The starting design is a 113-residue nanobody (VHH) that sits with all three of its CDR loops against an SgcJ/EcaC family oxidoreductase. All structures and changes in binding described here are computed from modelled interfaces, and none is measured.

Target sequence: MEQTVETLSAVASRMGRAWNDGDAAGFFADFAEDGKLVEFEGTIGQGRQALVQAQTPLFETVLKGSRLVDSSVEFAEIVQPGVGIVHHRAVLLMAGETDPLPTRYLSQLYVLHWRDERWQIVALHNSRVLSFRSIAQLDALAG

Starting design: EVQLVESGGGVVQPGGSLRLSCVASRIDVSYLSMAWYRQTPGNQRDWLATILRDGYIRYADSVKGRFTVSRDNAKNTVYLQMNSLRPEDTALYYCRDGFEVYWGQGTLVTVSS

Residues are numbered sequentially along each chain, without an antibody numbering scheme. In the binder's CDR1, Y31 lies against target helix residues A54, P57 and L58, I27 touches target V62, and S33 hydrogen-bonds to target E41. In CDR2, L52 and D54 meet the target around T43. CDR3, from F99 to Y102, covers a hydrophobic patch around target V62 and reaches the loop carrying T103 and R104. Each variant is made from the best design so far, called the template, and compared with it.

The first variant carries F99→D. Binder F99 rests on target L58, V62, L63 and M94, and its backbone hydrogen-bonds to R104. Upon this mutation, the complex is predicted to form far less readily, and the template stands. The variant cannot be placed reliably on the target. A likely reason is that aspartate covers little of the hydrophobic patch and brings a charge that is costly to bury.

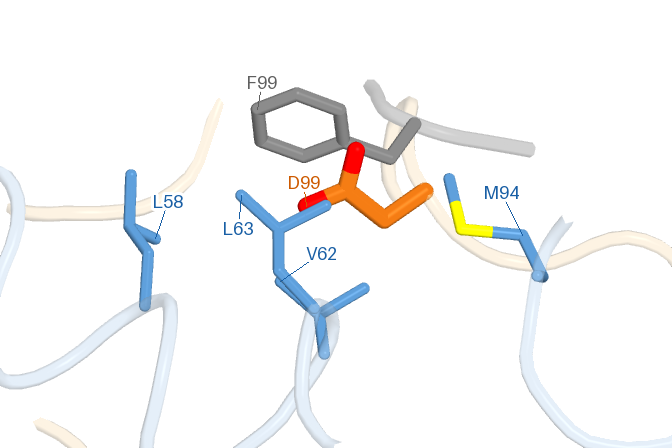
Binder F99→D, laid onto the template's pose near target L58, V62, L63 and M94, with the old side chain in gray, the new one in orange and target residues in blue. Throughout, dashed lines are the polar contacts of just the one model drawn; the text goes by what most predictions agree on, which may be fewer bonds.

R58→Y changes a CDR2 residue that has no consistent contact with the target. Introducing it greatly decreases the predicted affinity, so it is not carried forward. No well-defined binding arrangement emerges, a result that the contacts do not explain.

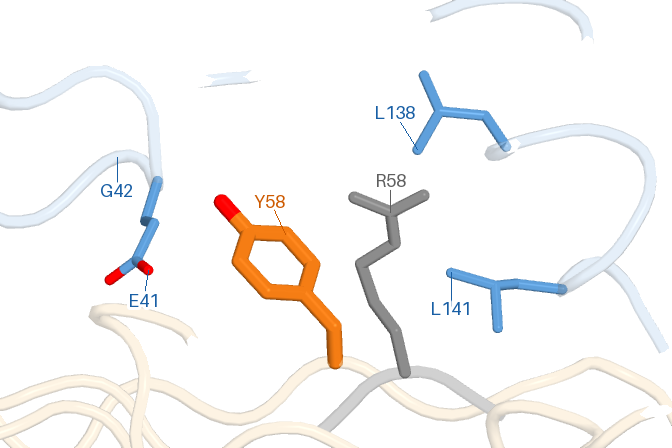
Binder R58→Y, shown with target E41, G42, L138 and L141.

L52→A + R53→Y alters adjacent CDR2 positions. L52 lies against target E41 and T43, while R53 only grazes E39, T43 and A54. The model reports severely impaired binding, and the template is unchanged. The variant's position on the target is uncertain. Alanine may give up the packing that leucine supplies, and tyrosine removes a positive charge near an acidic stretch of the target, but the two effects cannot be separated.

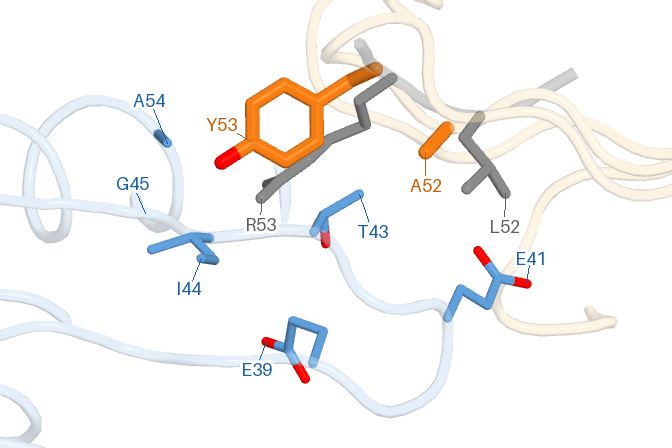
Binder L52→A + R53→Y, with target residues including E39, E41, T43 and A54.

E100→A shortens a CDR3 residue that contacts target L101 and T103, hydrogen-bonds to T103 and makes a backbone hydrogen bond to R104. If it is introduced, binding is expected to weaken sharply, so E100 stays. The model finds no dependable pose. Alanine can still make backbone hydrogen bonds, which suggests that the glutamate side chain is needed to secure CDR3 against this target loop.

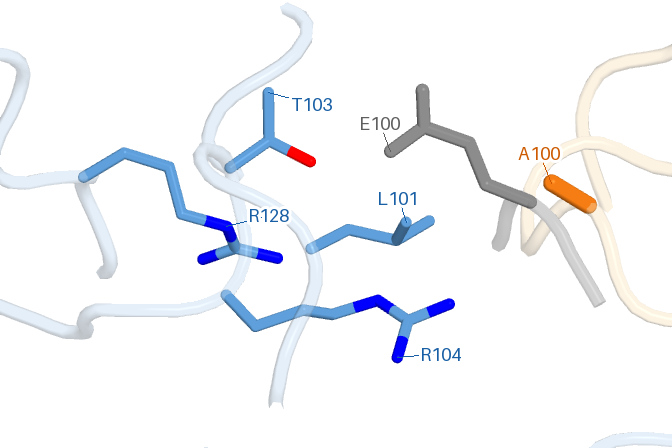
Binder E100→A beside target L101, T103, R104 and R128.

I27→M + S33→D changes the CDR1 residues that touch target V62 and hydrogen-bond to target E41, respectively. With both mutations, the modelled complex forms far less readily, and neither is kept. No reliable set of contacts remains. Aspartate would place a negative charge beside that of E41, a plausible source of repulsion, although the flexible methionine may also contribute.

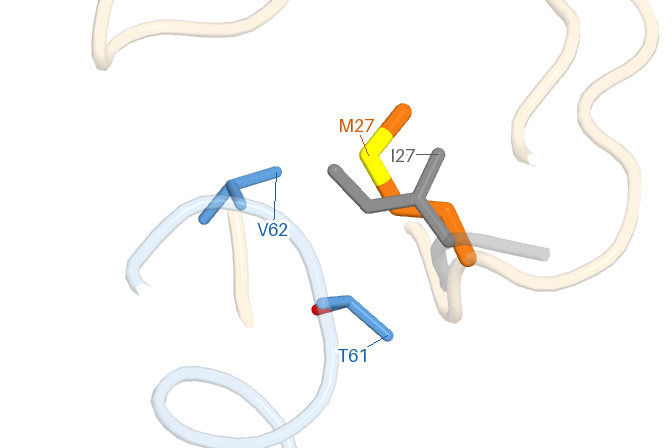
Binder I27→M beside target T61 and V62.

S33→K replaces the same hydrogen-bonding partner of target E41, this time alone. Introducing lysine decreases the computed affinity, and the template keeps serine. The binder has no settled placement, so there is no evidence of a salt bridge to E41. Although the charges are complementary, lysine may be too long for the space that serine occupies.

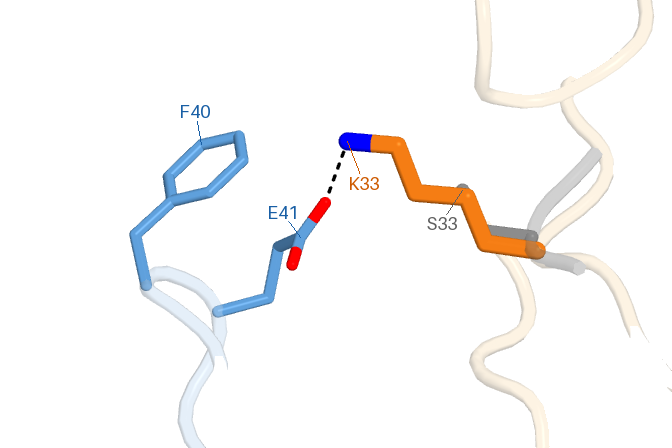
Binder S33→K beside target F40 and E41.

S33→F exchanges the serine that bonds to target E41 for an aromatic residue. The model indicates impaired binding, and the mutation is dropped. F33 packs against target F40 and E41, and binder R53 gains a salt bridge to E41. However, the serine's hydrogen bond is gone, and binder I27, Y31 and D54 lose their contacts with target V62, A54 and T43, respectively. The ring probably shifts the binder, and the results at this position together suggest a preference for a small, neutral, polar side chain.

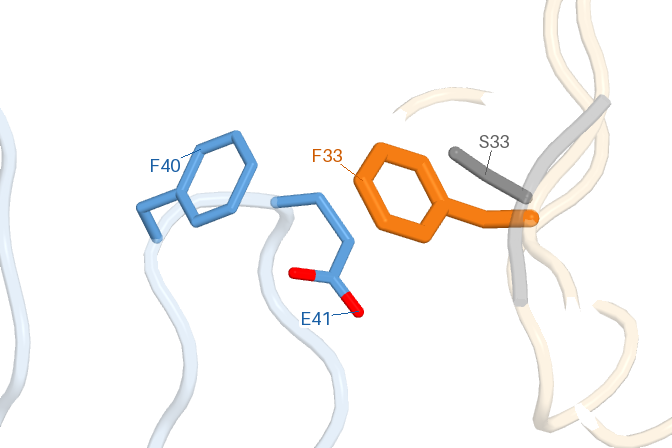
Binder S33→F beside target F40 and E41.

Y31→G + V101→E involves two loops. Binder Y31 covers target A54, P57 and L58, and binder V101 contacts target V62 and M94. If the pair is introduced, binding is predicted to weaken greatly, and the template remains as it is. The variant takes up no clear position. Glycine removes the ring from the helix face and glutamate puts a charge against nonpolar residues, so either or both could be responsible.

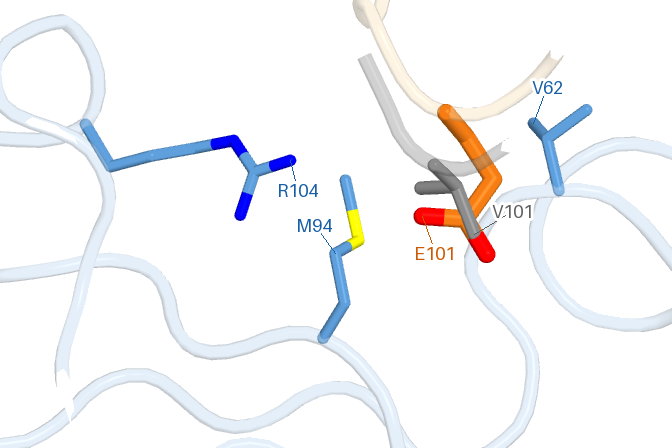
Binder V101→E, shown with target V62, M94 and R104.

I27→L swaps the CDR1 residue on target V62 for its isomer. Upon this mutation, the complex is predicted to form more readily, and the variant becomes the template. L27 still touches V62, and binder L32 now packs against target L58. Moving the side-chain branch away from the backbone may let CDR1 settle more closely while preserving the hydrophobic contact.

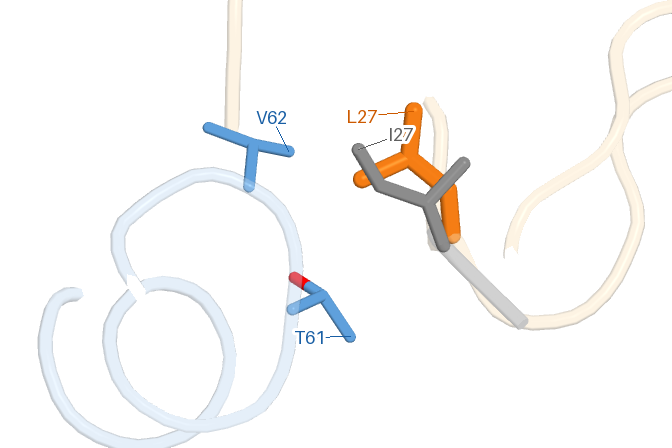
Binder I27→L beside target T61 and V62.

Y56→R + F99→Y is made on this new template. Binder Y56 has no persistent target contact, whereas F99 occupies the patch formed by target L58, V62, L63 and M94. Introducing the pair increases the predicted affinity, and both mutations are carried forward. R56 hydrogen-bonds to the backbone of target G42, and Y99 retains the phenylalanine's packing and its backbone bond to R104. Binder L32 and L52 gain packing against target V62 and T43, respectively, while binder R53 loses a salt bridge to E39 and binder V101 loses contact with V62. The added hydrogen bond is a plausible source of the gain, but neither mutation is tested alone.

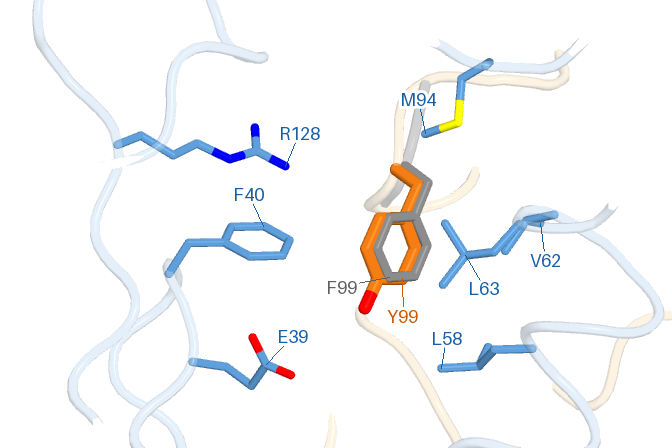
Binder F99→Y, with target residues including F40, L58, V62, L63 and M94.

L52→I + R56→M changes the binder leucine lying on target E41 and T43 and the arginine bonded to target G42. The model returns impaired binding, so L52 and R56 stay. I52 touches E41 but no longer T43, and M56 makes no lasting contact. Isoleucine's different shape and methionine's lack of a side-chain hydrogen-bond donor could each loosen the hold of CDR2 on this target strand.

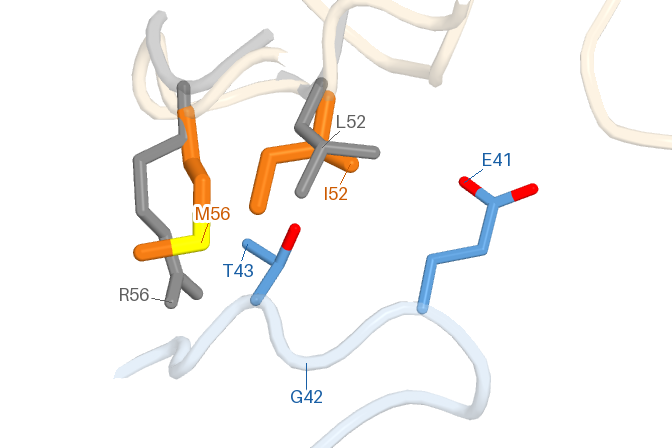
Binder L52→I + R56→M beside target E41, G42 and T43.

R53→T shortens a CDR2 residue that, in the current template, only brushes target E39 and T43. If it is introduced, binding is expected to stay about the same, and the template is retained. T53 lightly touches T43. Binder V101 regains target V62, while binder L32 loses V62 and Y99 loses target L58. The arginine appears to contribute little here, and the other shifts may offset one another.

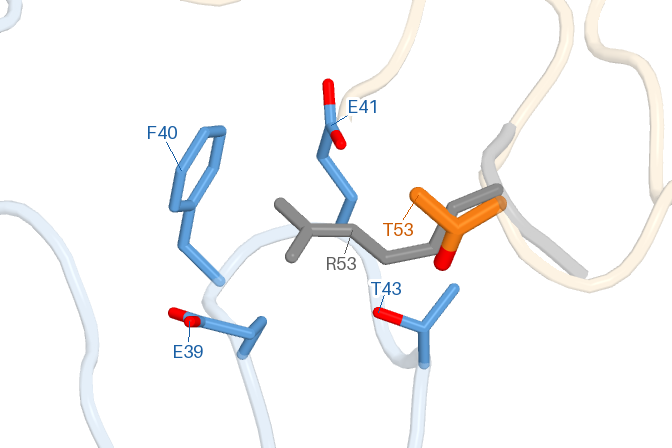
Binder R53→T, shown with target E39, F40, E41 and T43.

Y99→G removes the CDR3 side chain covering target L58, V62, L63 and M94. Upon its removal, the computed complex forms far less readily, and Y99 is kept. The model cannot settle on a bound arrangement. Since glycine, like aspartate, is poorly tolerated while phenylalanine and tyrosine both fit, the patch probably needs a large ring to cover it.

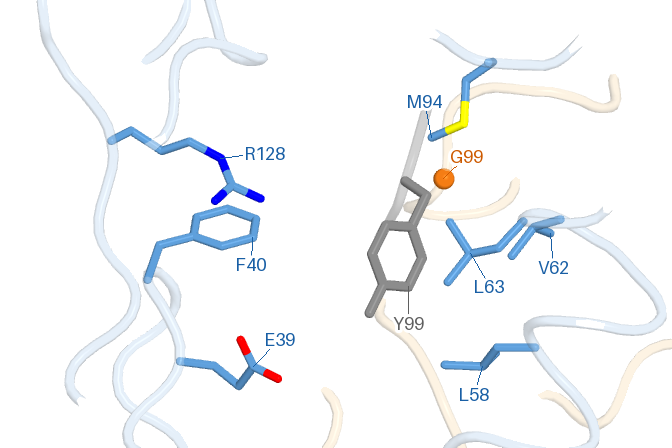
Binder Y99→G, with target residues including L58, V62, L63 and M94.

D28→P alters a CDR1 residue that makes no regular contact with the target. Introducing proline increases the modelled affinity, and this variant becomes the template. P28 packs against target P57, binder R26 gains contact with target T61, and binder R53 gains packing and a salt bridge with target E39. Binder L32 and Y99 give up their contacts with target V62 and L58, respectively. Proline probably helps by adding nonpolar surface against the helix, and it may also stiffen the loop in a suitable shape.

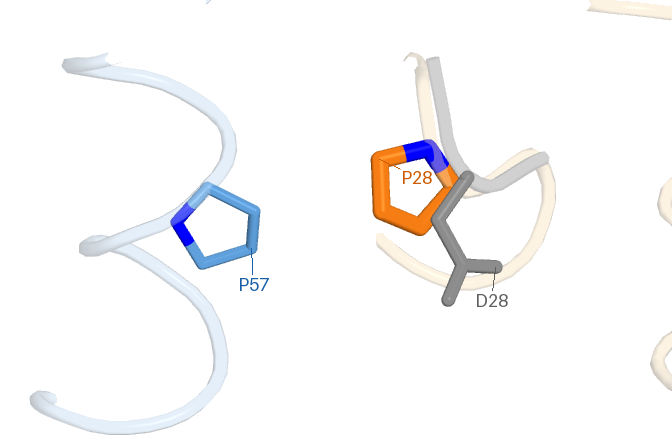
Binder D28→P beside target P57.

L27→Q puts a polar amide in place of the binder leucine on target V62. The model predicts strongly impaired binding, and leucine is retained. Q27 contacts target T61 instead of V62, and binder Y99 picks up a contact with target F40. These apparently do not make up for the lost hydrophobic pairing, which both isoleucine and leucine provide.

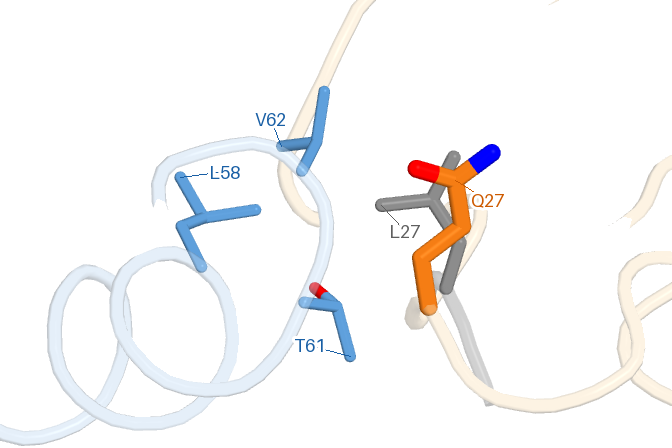
Binder L27→Q, shown with target L58, T61 and V62.

R53→Q neutralizes a binder arginine that now lies against target E39 and forms salt bridges to E39 and E41. If it is introduced, predicted binding stays about the same, and the template keeps R53. The glutamine packs against target T43 instead. Together with the threonine result, this suggests that the charge brings little net benefit, perhaps because pairing surface charges costs them favorable interactions with water.

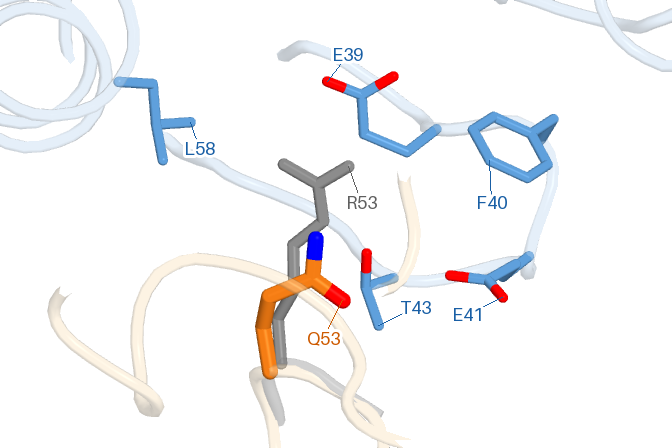
Binder R53→Q, with target residues including E39, E41 and T43.

The best design overall carries I27→L + D28→P + Y56→R + F99→Y. It is predicted to bind far better than the starting design, and its interface is modelled with confidence.

Final design: EVQLVESGGGVVQPGGSLRLSCVASRLPVSYLSMAWYRQTPGNQRDWLATILRDGRIRYADSVKGRFTVSRDNAKNTVYLQMNSLRPEDTALYYCRDGYEVYWGQGTLVTVSS

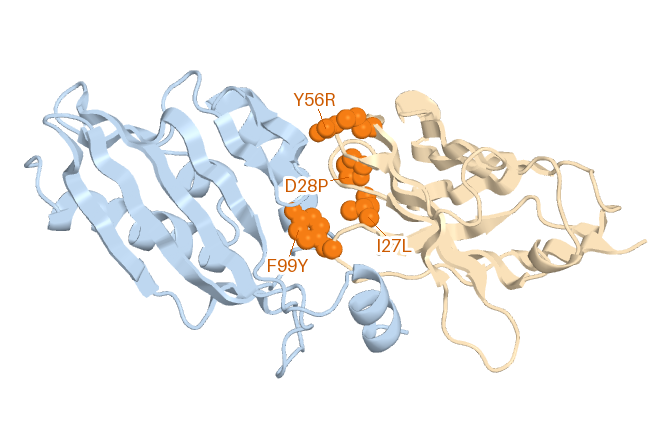
The whole final complex, with the target in pale blue, the binder in pale orange and the side chains that differ from the start as orange spheres.

The predictions favor a binder that covers the target's hydrophobic surface, from P57 and L58 to V62, L63 and M94, with well-fitted, largely nonpolar side chains. On the binder, this means an aromatic ring at position 99, a branched aliphatic residue at 27, with leucine preferred to isoleucine, and proline at 28. Binder Y31 and V101 lie on the same surface, although their importance is tested only jointly.

Around this core, the predictions favor hydrogen bonds from binder E100 to target T103 and from the small S33 to target E41. Binder L52 and R56 suit the target's E41 to T43 stretch, on the evidence of paired mutations. Position 53 tolerates threonine or glutamine, whereas binder R58 is best retained despite having no consistent contact. The changes to avoid are charged or strongly polar side chains facing the hydrophobic patch, truncation at binder positions 99 or 100, and bulk or charge at position 33.